# Reading a minibinder interface on a tRNA-specific adenosine deaminase

A phenylalanine on one of its helices marks this site on a tRNA-specific adenosine deaminase from unclassified Planctomycetota. The binder is a 77-residue minibinder. Every structure and outcome here is a computer prediction, not a measurement.

Target sequence: MNDSKEDQLYMKMAIEQAQIAEENGDVPIGAIIVYENQIIGKTYNQREQLQDPTAHAEIIALTQAAAFIENWRLHGCTMYVTLEPCTMCAGAMVLARIDRLVYGCDDPKTGAVKSLYNIVTDPRLNHIINVTSGVLAEECSALLQHFFRRRRIENNQQ

Starting binder: MSLKEELIKIIEENADNKSELIRKKMEKIVKKLKKAVKEGNLGKPISKSKLKAIKYFIETHIDDKEAKEIIKKLLKQ

That phenylalanine, target F68, shares its helix with T63, Q64 and A67. The site also takes in strand residues Y35 and Q38 through K42, and loop residues E36 and E70. The binder meets it mainly with helices 2 and 3. All mutations are in the binder, and each variant is compared with its parent, the best design so far.

## 1. K32E and H61Q

Would you expect K32E with H61Q to destabilise the complex?

Result: No, the complex is likely stabilised. On helix 2, E32 gives up the lysine's salt bridge to target E70, but binder K28 now forms one. On helix 3, Q61 keeps the histidine's hydrogen bond to the backbone of target I39, and binder T60 settles against target G41. These new contacts may explain the gain, though neither mutation can be credited alone. This variant becomes the parent.

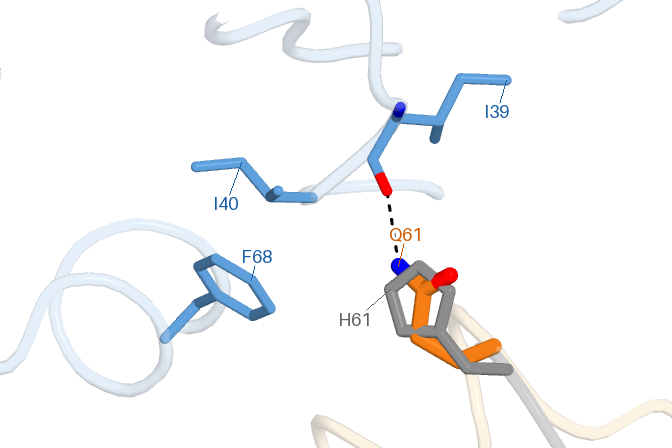
H61Q near target I39, I40 and F68, with the old side chain gray, the new one orange and target residues blue. These views use one predicted model apiece and draw its polar contacts as dashes; the text follows the consensus of the predictions, so the two can differ.

## 2. I22Q and E59Y

Is the I22Q, E59Y variant an improvement over the parent?

Result: No, it is predicted to be a large step backward, with no reliable binding pose. In the parent, I22 on helix 2 lies against target Q38 and F68, and E59 on helix 3 hydrogen-bonds to target Q64. A polar glutamine may suit the aromatic ring poorly, and tyrosine may not reproduce the glutamate's bond.

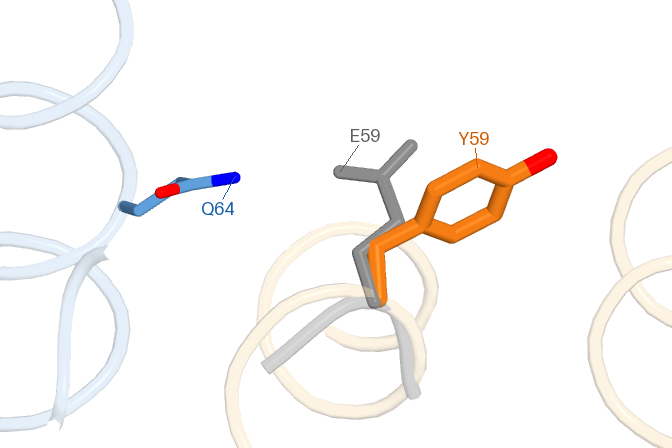
E59Y beside target Q64, overlaid on the parent's pose.

## 3. L21V and K28Y

How does the L21V, K28Y variant stack up against the parent?

Result: Far behind it in predicted binding, and its placement is uncertain. L21 on helix 2 normally touches target Y35, Q38 and F68, a span the shorter valine may not cover. Tyrosine at 28 also removes the positive charge that pairs with target E70.

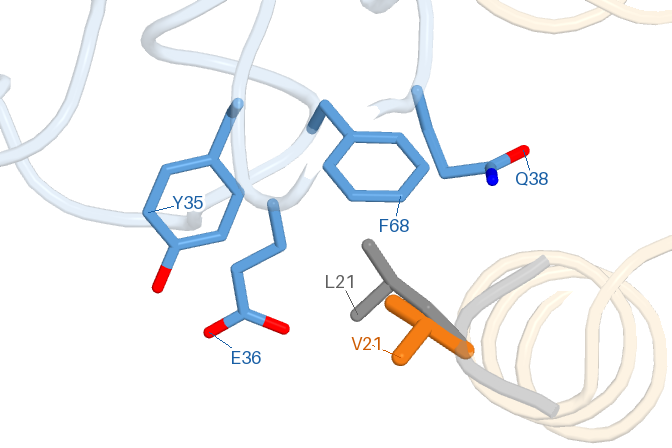
L21V among target Y35, E36, Q38 and F68, overlaid on the parent's pose.

## 4. I22F and Y56F

Do I22F and Y56F render the binder less effective?

Result: Yes, it is expected to be much less effective, and no dependable pose emerges. Phenylalanine at 22 may crowd target Q38 and F68. On helix 3, Y56 rests on target T63, Q64 and A67. Phenylalanine keeps that ring and drops only the hydroxyl, but the pairing hides whether this matters.

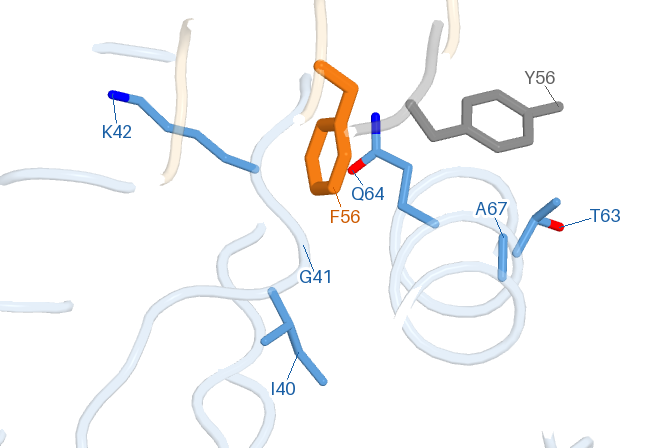
Y56F near target T63, Q64, A67 and strand residues I40 to K42.

## 5. L21M and Y56F

If the parent acquires L21M and Y56F, which way would binding move?

Result: Sharply downward, most likely, with the pose left unresolved. Methionine is hydrophobic but more flexible than leucine, and may sit less snugly against target Y35, Q38 and F68. A second loss involving Y56F casts suspicion on removing the hydroxyl, without proving it responsible.

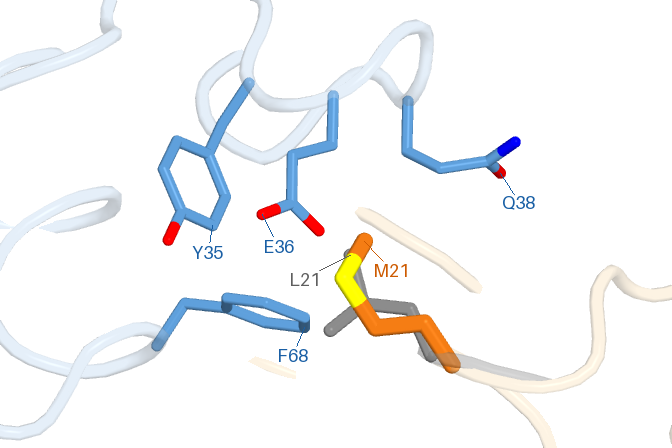
L21M among target Y35, E36, Q38 and F68.

## 6. L21A and E59T

Would you expect L21A with E59T to destabilise the complex?

Result: Yes, it is likely greatly destabilised, with no clear docking position. Alanine removes most of the side chain that meets target Y35, Q38 and F68. Threonine can hydrogen-bond, but may be too short to reach target Q64 as E59 does.

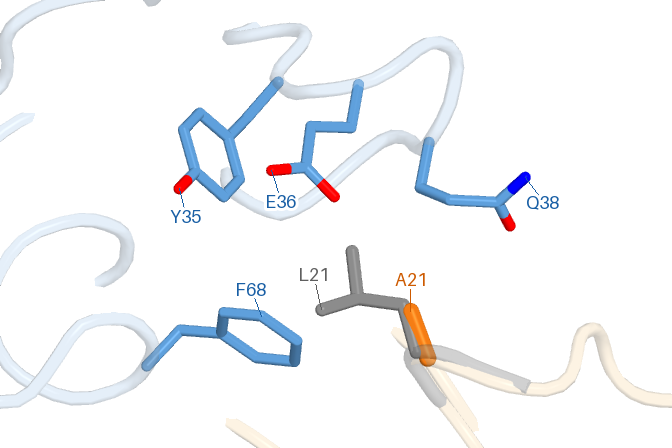
L21A near target Y35, E36, Q38 and F68, overlaid on the parent's pose.

## 7. F57L and E59Y

Does the F57L, E59Y variant improve on the parent?

Result: No, the prediction is a major setback, without a trustworthy pose. F57 on helix 3 sets its ring against target F68, and leucine offers a smaller, nonaromatic surface. E59Y again replaces the hydrogen-bond partner of target Q64, so either mutation could contribute.

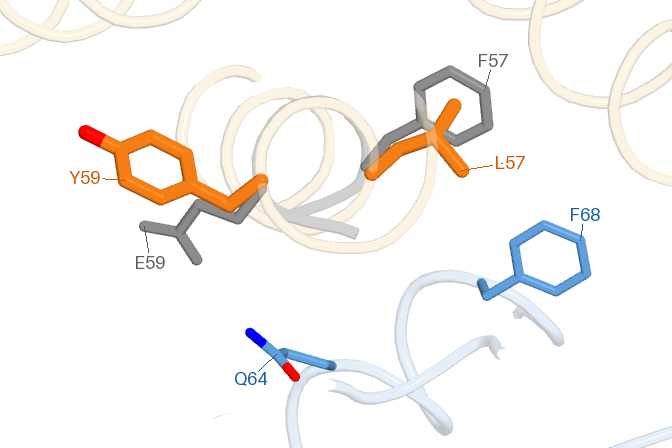
F57L and E59Y by target F68 and Q64, overlaid on the parent's pose.

## 8. K25E and Y56V

How does the K25E, Y56V variant compare with the parent?

Result: Far behind it in the model, which cannot place it with confidence. K25 on helix 2 lies along target F68, hydrogen-bonds to its backbone and forms a salt bridge with target E70. Glutamate cannot donate that bond and would tend to repel E70. Valine at 56 also removes the ring covering target T63, Q64 and A67.

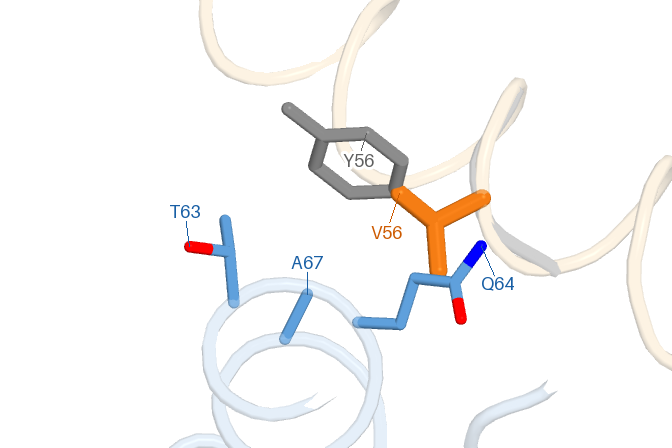
Y56V near target T63, Q64 and A67, overlaid on the parent's pose.

## 9. Y56S and E59N

Do Y56S and E59N make the binder less effective?

Result: Yes, it is predicted to be less effective, and its pose is uncertain. Serine has a hydroxyl but little surface to lay on target T63, Q64 and A67, while asparagine shortens the reach toward Q64. The parent's contacts do not explain why this loss is milder than with Y56F variants.

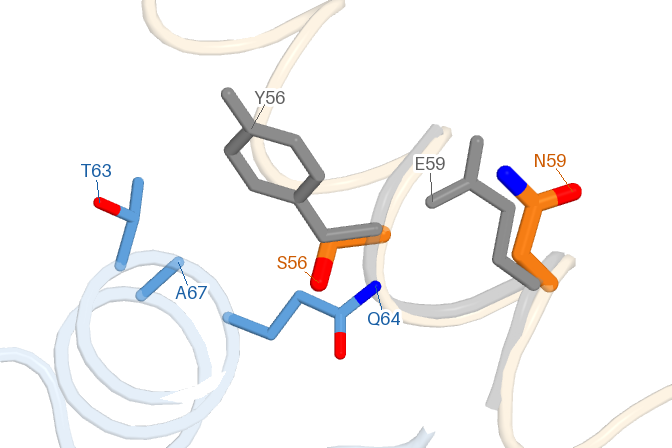
Y56S and E59N near target T63, Q64 and A67.

## 10. S19E and F57Q

Suppose the parent acquires S19E and F57Q: where would binding go?

Result: Steeply downward, most likely, leaving no convincing pose. S19, in a binder loop, touches and hydrogen-bonds to target Q38, an arrangement a longer, charged glutamate may disturb. Glutamine at 57 replaces the ring against target F68 with a polar amide.

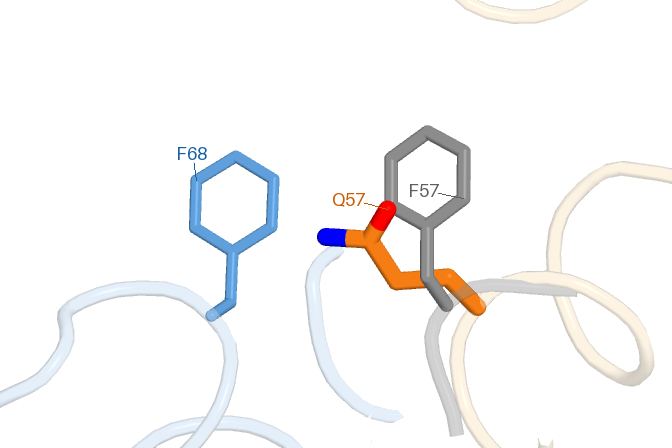
F57Q beside target F68, overlaid on the parent's pose.

## 11. K25N and Y56T

Would you expect K25N with Y56T to destabilise the complex?

Result: Yes, strong destabilisation is likely, and no pose is well supported. Asparagine lacks both the charge K25 offers target E70 and the long chain it lays along target F68. Threonine probably covers much less of target T63, Q64 and A67 than tyrosine does.

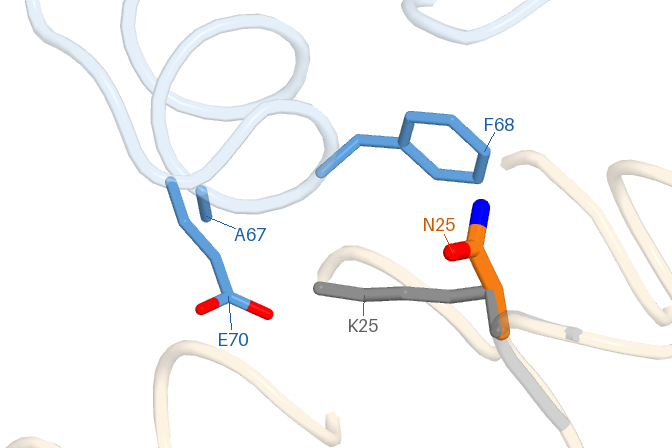
K25N near target A67, F68 and E70, overlaid on the parent's pose.

## 12. I22V and T60I

Is the I22V, T60I variant an improvement over the parent?

Result: Yes, a large predicted improvement. V22 stays against target Q38 but loses the isoleucine's contact with target F68. On helix 3, T60 touches target I40, G41 and Q64, whereas I60 touches I39, G41 and Q64. Since glycine has no side chain, a larger hydrophobic residue plausibly fills the space over G41 better, though neither mutation is tested alone. This variant becomes the parent.

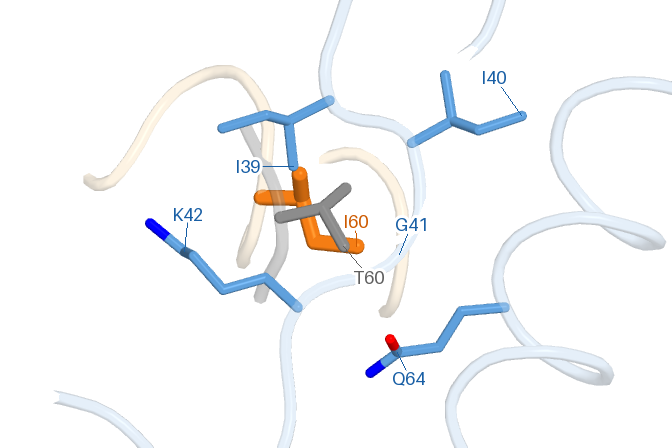
T60I beside target Q64 and strand residues I39 to K42.

## 13. K68L and I70A

How does the K68L, I70A variant stack up against the parent?

Result: Roughly level in predicted binding. These binder positions lie on helix 4 and make no lasting target contact before or after mutation, which probably explains the tolerance. Binder K28 stops packing against target E70, at no evident cost. The parent is kept.

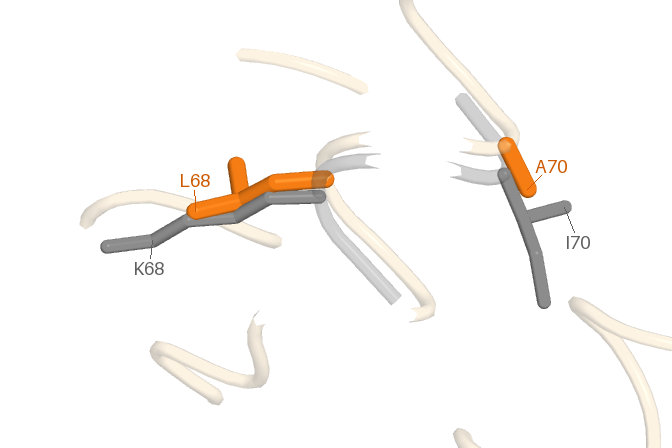
Binder mutations K68L and I70A, with no target residue close enough to draw.

## 14. A53V and F57L

Do A53V and F57L render the binder less effective?

Result: Yes, it is expected to be less effective. On helix 3, A53 only grazes target A67, and valine makes fuller contact. L57, however, no longer holds the phenylalanine's contact with target F68. That loss seems the likelier cause, although a cost from valine cannot be excluded.

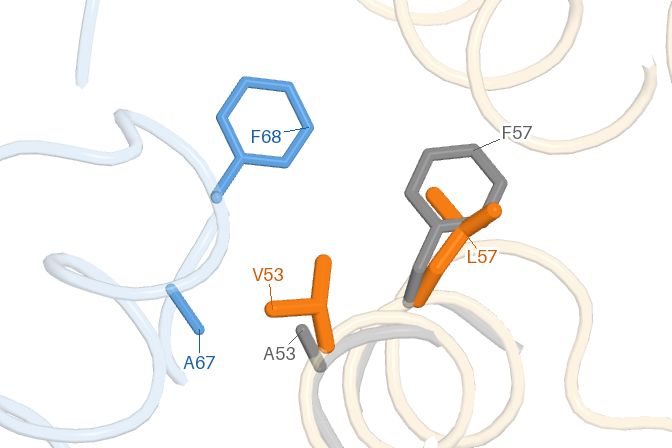
A53V and F57L near target A67 and F68.

## 15. E27K and I60Y

If the parent acquires E27K and I60Y, which way would binding move?

Result: Far downward, most likely, with no reliable pose. E27 on helix 2 has no persistent target contact, while I60 sits against target I39, G41 and Q64. Tyrosine may be too bulky for that space, though the charge reversal at 27 could also act indirectly.

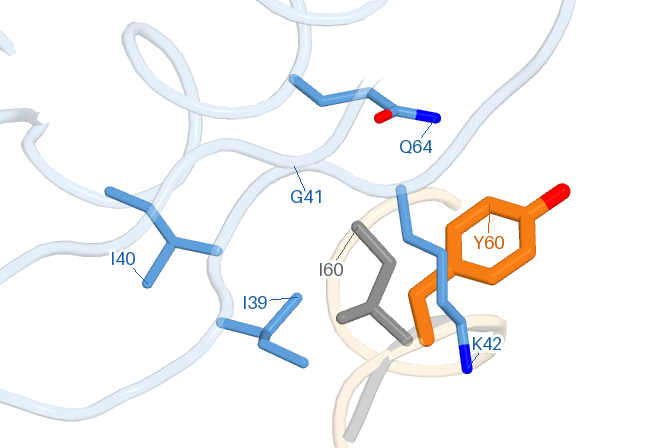
I60Y near target I39 to K42 and Q64, overlaid on the parent's pose.

## 16. L21I and A53G

Would you expect L21I with A53G to destabilise the complex?

Result: No, stability likely stays about the same. I21 keeps the leucine's contacts with target Q38 and F68 and trades Y35 for E36, suggesting that a branched side chain of equal size can serve here. G53, like alanine, only brushes target A67. The parent is kept.

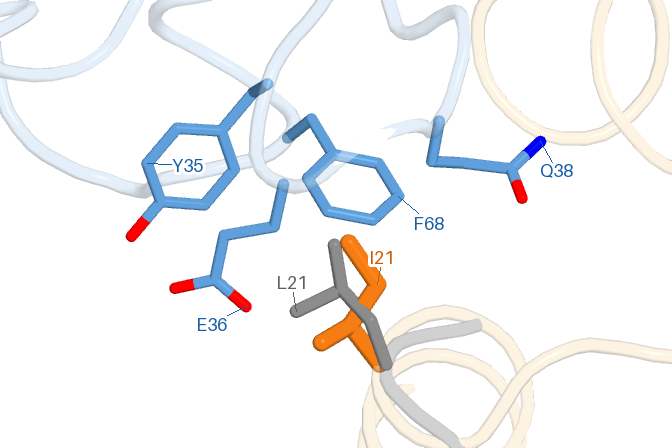
L21I among target Y35, E36, Q38 and F68.

## What this target wants from a binder

The best design is variant 12, carrying I22V, K32E, T60I and H61Q. It has a confidently modelled interface and far better predicted binding than the start.

Final binder: MSLKEELIKIIEENADNKSELVRKKMEKIVKELKKAVKEGNLGKPISKSKLKAIKYFIEIQIDDKEAKEIIKKLLKQ

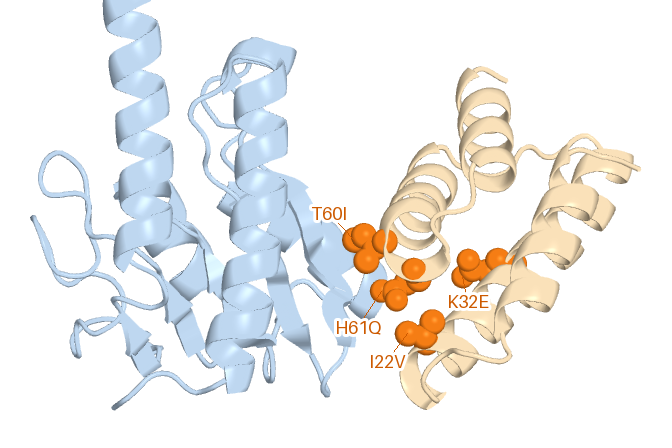
The final complex, with the target pale blue, the binder pale orange and side chains that differ from the start as orange spheres.

Because mutations come in pairs, preferences at single positions remain inferences. Around target F68 and Q38, the predictions favor leucine or isoleucine at binder position 21, a compact hydrophobic residue such as valine at 22, and phenylalanine at 57. They favor tyrosine at 56 over target T63, Q64 and A67, and isoleucine at 60 over target G41.

Among polar contacts, they favor lysines at 25 and 28 for target E70, with K25 also bonding to the backbone of target A67 and F68. Binder S19 and Q61 hydrogen-bond to target Q38, and Q61 also to the I39 backbone. Every variant replacing binder E59 fares worse, although its bond to target Q64 is not among the final contacts. Binder E32 is tolerated despite lying near the like-charged E70.

The predictions weigh against shrinking binder position 21, enlarging 22, replacing Y56 or F57, removing the positive charge at 25 or 28, and placing a bulky ring at 60.